Researcher: The target is a glycerophosphodiester phosphodiesterase from Gammaproteobacteria, possibly one domain of it: MQMGIGPDYHMLIEETSQPGNIKLTGMVQDAQQNKLVVHPYTVRSDKLPEYTPDVNQLYDALYNKAGVNGLFTDFPDKAVKFLNKE

The starting design is a 65-residue minibinder: DDDRYKLVLGTENHTVILLDRKTKKERRISFVEKDATILSVIVKDGKANVYYEVDGKVYREVFNL

A model of the two together, with the target as the first chain:
């Protein structure tokens, strides 16, 4: 049986992060080591944190750096475009 | 096998999008007619198990990938 968590994405990335220097809290790694998928909420294109000033940087930080399995977003077509250009 | 699919869960359009990273194809599953809130998606054994809520009740639907 596979299970998952849906944390607020702010719990996955350290608030001390800066553009180009993303620091992770380790929550994704811990969850995945316990066979939990991670689907954080919510990437909003109109409310981005300072450490990722454009939405593609936040998708990259979550999908590629943190390694989340999926995510909730208010603009799903932008996420699909990001994933297809990788 | 957990790395094969990346998921996009659209909060505004009630849609689950599964991007198959091996084939580059996408599968879109829409719940707009149900006015569903997507709670979780579990991919296992070539199937997507979608858990969603309608009017305070939780449902599960299974889709072959």
């Amino acid at each position: 049986m596979q299970m998952g968590i849906g944390p607020d994405y702010h719990m996955l990335i350290e608030e001390t992060s800066q553009p180009g220097n993303i620091k992770l809290t380790g929550m994704v790694q811990d969850a995945q080591q316990n066979k939990l998928v991670v689907h954080p909420y919510t990437v909003r294109s109109d409310k981005l944190p300072e450490y990722t000033p454009d939405v593609n940087q936040l998708y990259d930080a979550l999908y590629n750096k943190a390694g989340v399995n999926g995510l909730f977003t208010d603009f799903p077509d932008k996420a699909v475009k990001f994933l297809n250009k990788e | 096998d957990d790395d094969r699919y990346k998921l996009v869960l659209g909060t505004e359009n009630h849609t689950v999008i599964l991007l198959d990273r091996k084939t580059k194809k996408e599968r879109r599953i829409s719940f707009v007619e149900k006015d569903a809130t997507i709670l979780s998606v579990i991919v296992k054994d070539g199937k997507a198990n979608v858990y969603y809520e309608v009017d305070g009740k939780v449902y599960r639907e299974v889709f072959n990938l």

How does it sit?

Modeller: All structures and binding effects here are computed, not measured. The binder's first strand pairs with the target backbone at Asn69, Leu71 and Thr73. Binder Leu9 rests against target His39, Leu71 and Phe72, while binder Val8, Ile17 and Leu19 cover a nonpolar helix face. Binder Lys6 hydrogen-bonds to the target's Val68 backbone, and binder Arg28 forms a salt bridge with target Asp77.

Researcher: What do K6V and V8I do to the binder?

Modeller: They are predicted to be harmful. Binder Ile8 reaches target Leu83, and binder Val6 meets target Tyr63 and Asn69. Valine's side chain cannot hydrogen-bond to target Val68, however, and that loss may outweigh the added packing.

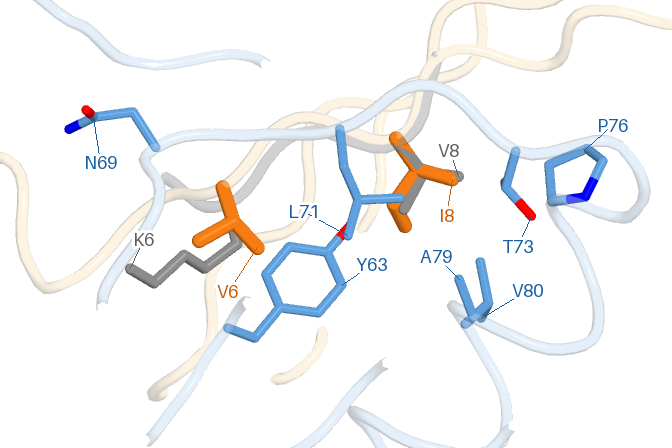
K6V and V8I near target Tyr63, Asn69 and Pro76, with old side chains gray, new ones orange and target residues blue. Dashes in these pictures mark polar contacts in a single prediction; the text follows the consensus of the predictions, so the two can differ.

Researcher: And L39V with V41L?

Modeller: The pair is predicted to be very harmful. The original residues only graze target Phe72 and His39, and the variant cannot be placed reliably, so contacts offer no explanation.

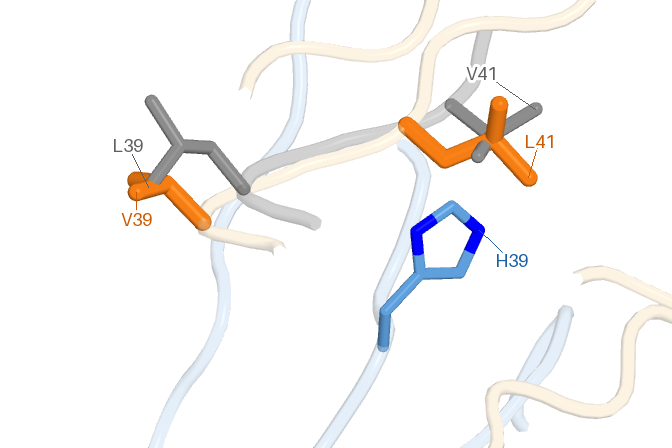
L39V and V41L beside target His39.

Researcher: What about G10V and V43H?

Modeller: Strongly harmful, by the prediction. Binder Val10 meets target Pro76 and binder His43 finds no lasting partner. Binder Thr11 and Glu12 lose packing against target Thr73 and Asp74, suggesting a disturbed loop.

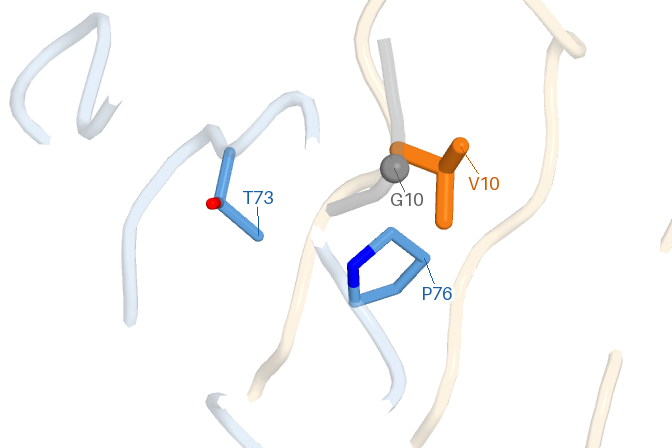
G10V beside target Thr73 and Pro76.

Researcher: How do K6I and L7F fare?

Modeller: These are predicted to be harmful. Binder Phe7 keeps leucine's backbone bonds. Binder Ile6 lies against target Tyr63 and Leu83 but gives up the bond to target Val68, a plausible cost.

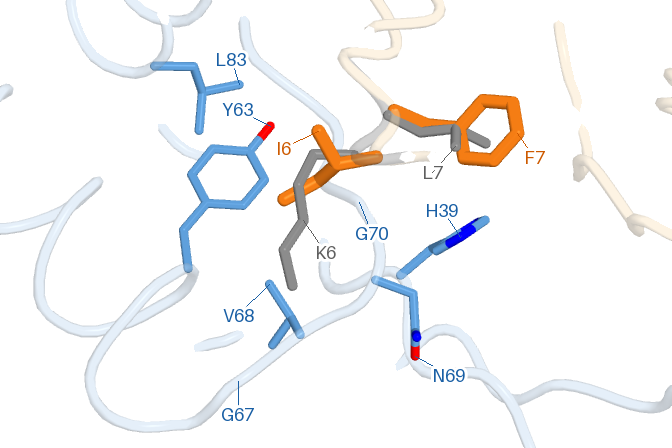
K6I and L7F near target Tyr63, Val68 and Leu83.

Researcher: Take K6H, T11Q, R21N and I42Y together.

Modeller: That set is predicted to be very harmful. Binder Gln11 bonds to target Thr42 and binder Tyr42 meets target Gln2. Threonine's packing on target Phe72 and Thr73 disappears, though, as does lysine's bond to target Val68.

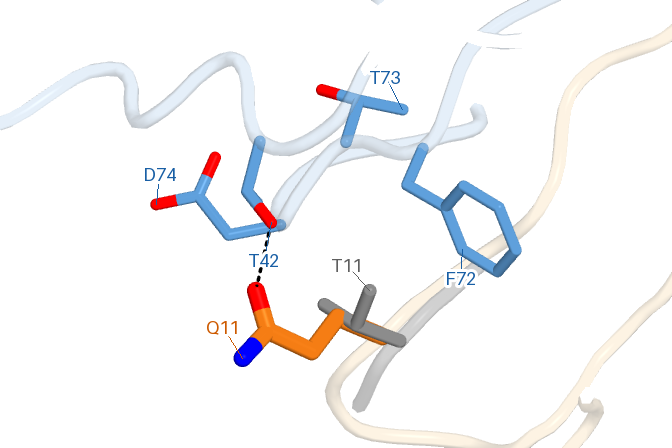
T11Q among target Thr42, Phe72 and Thr73.

Researcher: What of L7F, V8I, G10K and E12A?

Modeller: The prediction is harmful. Binder Ile8 and Lys10 add contact with the target helix, but binder Ala12 lets go of target Asp74. Hydrogen bonds to the target backbone at Val68 and Thr73 also go, which may matter more.

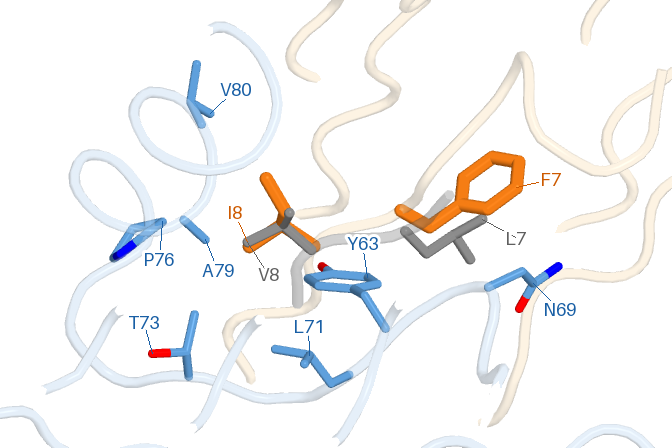
L7F and V8I near target Asn69, Leu71 and Pro76.

Researcher: And L7S with V58R?

Modeller: This pair is predicted to be helpful and becomes the parent, the design that further changes build on. Binder Ser7 keeps leucine's backbone bonds, which need no large side chain. Binder Arg58 hydrogen-bonds to target Gln2, where valine had no stable contact, and the binder's Val41 backbone bonds to target His39. Either change could be responsible.

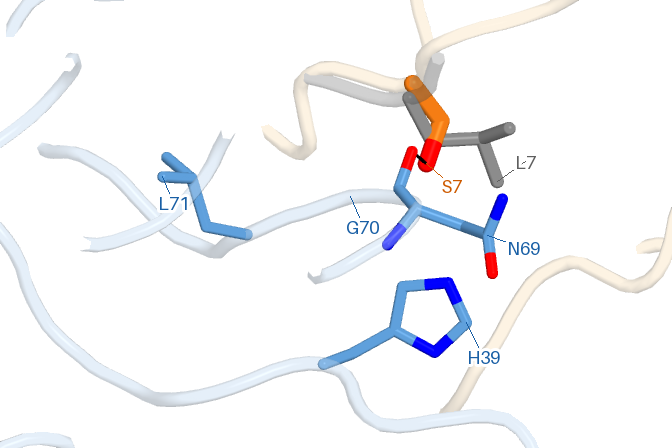
L7S near target His39, Asn69 and Leu71.

Researcher: What happens with Y5R, L9A, N13D and R58N?

Modeller: They are predicted to be very harmful. Binder Ala9 preserves strand pairing but loses leucine's packing against target His39 and Leu71, probably leaving that spot underfilled. Binder Asn58 also drops the bond to target Gln2.

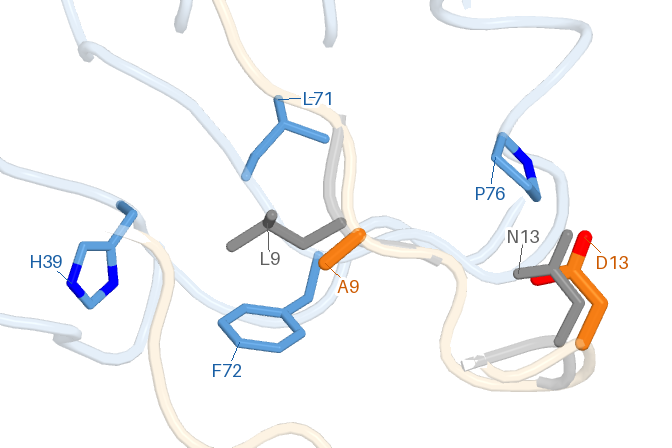
L9A and N13D near target Leu71, Phe72 and Pro76.

Researcher: How about Y5T, K6Q, V41Q and R58V?

Modeller: A strongly harmful effect is predicted. Binder positions 6, 41 and 58 lose their hydrogen bonds to target Val68, His39 and Gln2, respectively. Binder Gln41 now leans on that histidine, apparently without compensating.

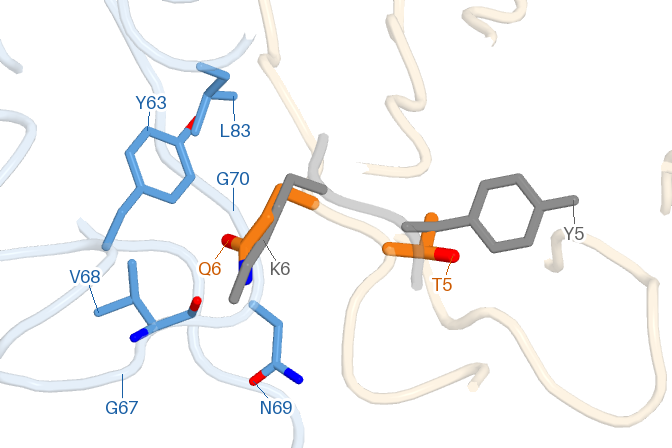
Y5T and K6Q near target Tyr63, Val68 and Asn69.

Researcher: And G10A with E12D?

Modeller: These are predicted to be harmless, with no gain, so the parent stays. Binder Ala10 settles against target Pro76, while the shorter binder Asp12 loses target Asp74. The effects may cancel, or both may be small.

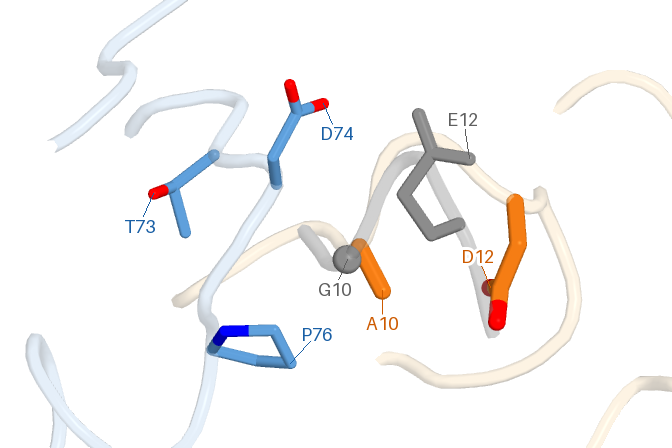
G10A and E12D beside target Thr73, Asp74 and Pro76.

Researcher: What do T11S and S40E do?

Modeller: The predicted effect is neutral, and neither is kept. Binder Ser11 loses threonine's packing, but its hydroxyl bonds to the target backbone at Thr73 and Asp74, which may suffice. Binder Glu40 touches target Gly4.

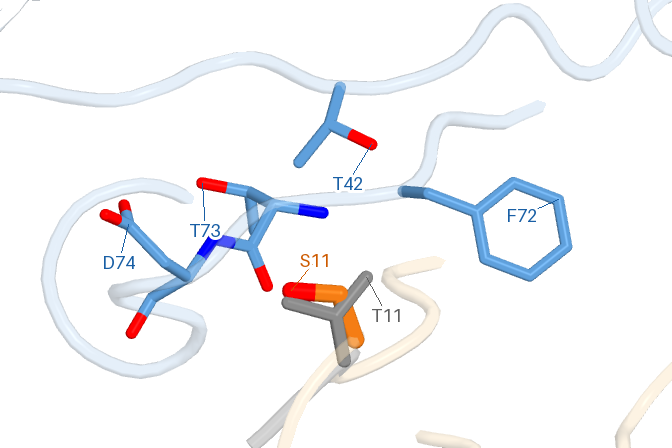
T11S beside target Phe72, Thr73 and Asp74.

Researcher: Consider V8D and R28I.

Modeller: They are predicted to be very harmful, and no dependable binding arrangement emerges. In the parent, binder Val8 covers target Pro76 and Ala79, and binder Arg28 pairs with target Asp77. Putting charge on a nonpolar patch and removing a salt bridge could each contribute.

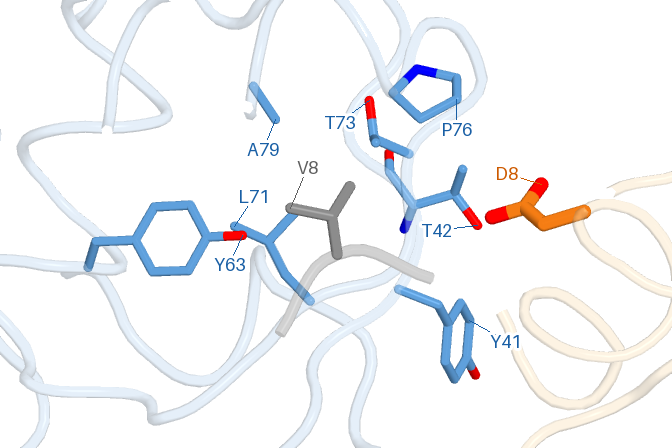
V8D, overlaid on the parent's pose, near target Pro76 and Ala79.

Researcher: What about K6L, L9G, E12G and E26T?

Modeller: This trial is predicted to be strongly harmful. Binder Gly9 keeps its backbone bonds but has no side chain to cover target His39, Leu71 and Phe72. Binder Gly12 loses target Asp74, and binder Leu6 cannot bond to target Val68. Strand pairing alone seems insufficient.

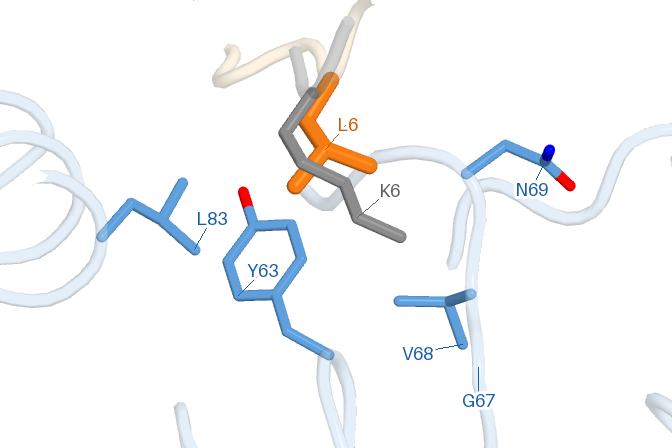
K6L near target Tyr63, Val68 and Leu83.

Researcher: And K6E, S7T, E26Q and I38F?

Modeller: Very harmful, according to the prediction. Binder Thr7 keeps the backbone pairing, and binder Gln26 and Phe38 remain peripheral. The clearest difference is binder Glu6, which reverses the charge and loses target Val68 and Asn69.

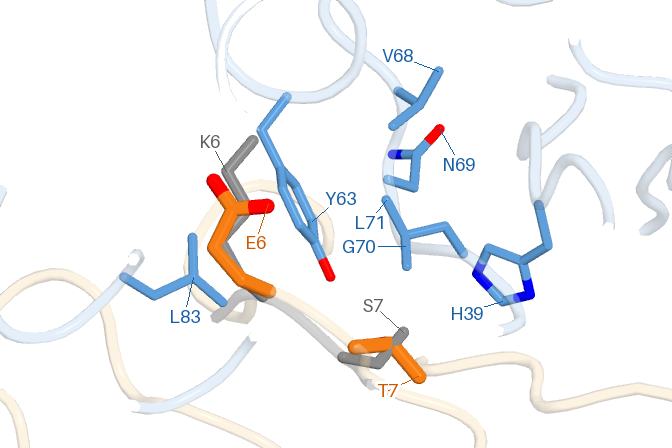
K6E and S7T near target Tyr63, Val68 and Asn69.

Researcher: How do K6R, L9Y, E12Y and R21T fare?

Modeller: Together they are predicted to be very harmful. Binder Arg6 stays positive yet misses the bond to target Val68. Binder Tyr9 keeps leucine's partners, but binder Thr11 loses its packing, perhaps displaced by the larger ring, and binder Tyr12 leaves target Asp74.

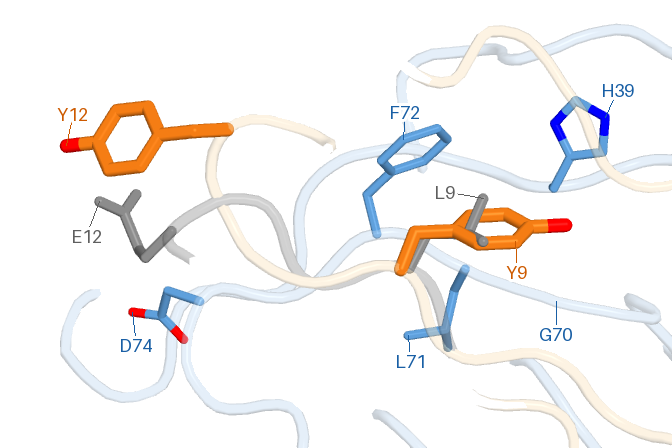
L9Y and E12Y near target His39, Phe72 and Asp74.

Researcher: What of D2Q, S7Q, L9M and N13F?

Modeller: The combination is predicted to be strongly harmful. Binder Gln2 and Gln7 gain bonds to target Gln32 and His39, and binder Met9 keeps leucine's contacts. Binder Phe13 reaches target Phe72, while binder Thr11 and Glu12 lose their packing, possibly a poor exchange.

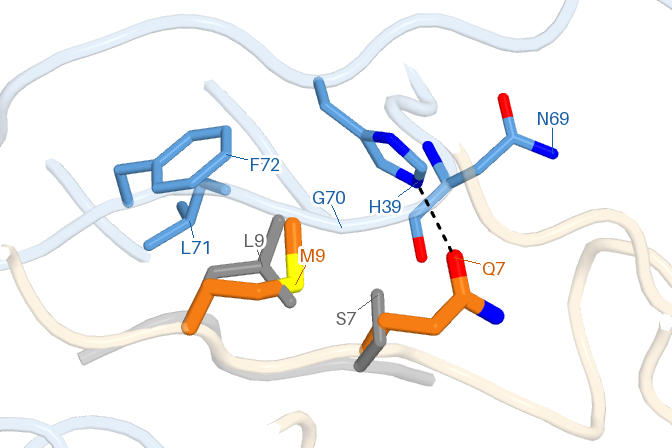
S7Q and L9M near target His39, Asn69 and Phe72.

Researcher: And G10D with L19F?

Modeller: These are predicted to be helpful, and both enter the parent. Binder Asp10 rests on target Pro76, which glycine only brushed. Binder Phe19 meets target Leu83 and Asn84 as leucine did, perhaps covering them more fully. Binder Arg21 and Lys24 gain bonds to target Asn64 and Asn84, although binder Thr11 loses its bonds to target Thr73. Neither change is tested alone.

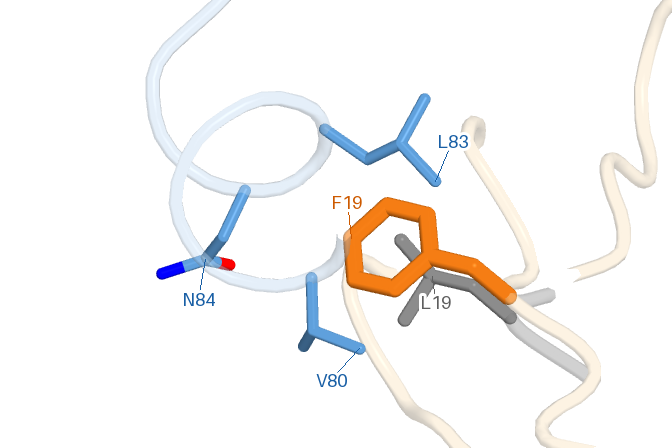
L19F beside target Val80, Leu83 and Asn84.

Researcher: What happens with E12R, H14P, L39R and S40T?

Modeller: The set is predicted to be helpful and is carried forward. Binder Glu12 sat near the like charge of target Asp74; arginine lies against that residue and bonds to its backbone, plausibly relieving repulsion. Binder Thr40 bonds to target His39, and binder Thr11 recovers its bonds to target Thr73. Binder Pro14 and Arg39 make little or no contact, though the credit cannot be divided.

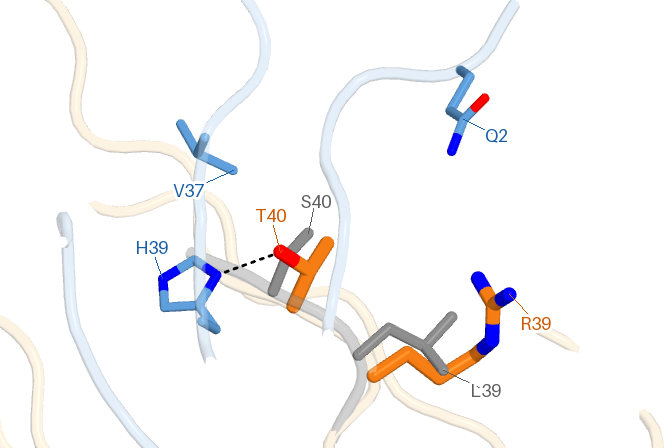
L39R and S40T near target Gln2, Val37 and His39.

Researcher: How about D3S and V32S?

Modeller: They are predicted to be harmless but no improvement, leaving the parent unchanged. Both lie in binder loops with no persistent target contact before or after.

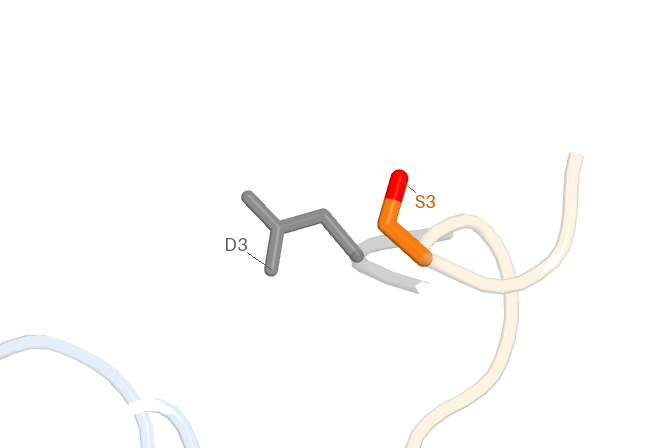
D3S, with no target residue close enough to draw.

Researcher: Which design comes out best overall?

Modeller: The one carrying L7S, G10D, E12R, H14P, L19F, L39R, S40T and V58R, with a confidently modelled interface and far better predicted binding than the start: DDDRYKSVLDTRNPTVILFDRKTKKERRISFVEKDATIRTVIVKDGKANVYYEVDGKRYREVFNL

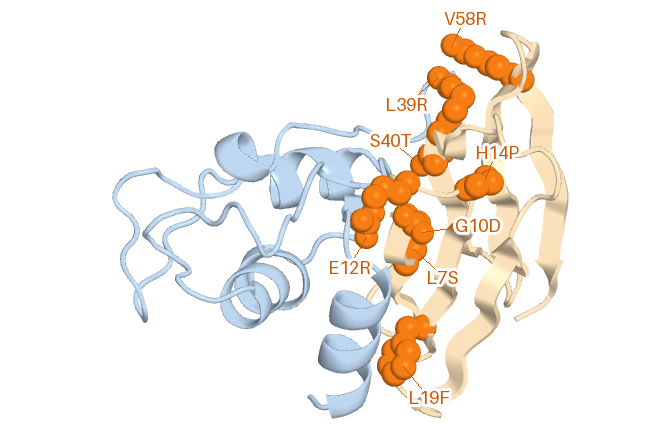
The final complex, with the target pale blue, the binder pale orange and changed side chains as orange spheres.

Researcher: So what does this target want from a binder?

Modeller: The predictions favor a strand whose positions 7 and 9, followed by loop position 11, pair with the target backbone at Asn69, Leu71 and Thr73. Serine suffices at binder position 7, and a small hydroxyl-bearing residue suits 11. They also favor lysine at 6, reaching target Val68, and leucine at 9, against target Leu71 and Phe72. Every trial replacing either is predicted to be harmful, though always alongside other changes.

Against the target helix, the favored design has nonpolar residues at binder positions 8, 17 and 19. Its arginines at 12 and 28 face target Asp74 and Asp77, and its threonine at 40 bonds to target His39. The predictions argue against charge at binder position 8, against shrinking or enlarging position 9, and against buying extra packing at the cost of hydrogen bonds to the target backbone.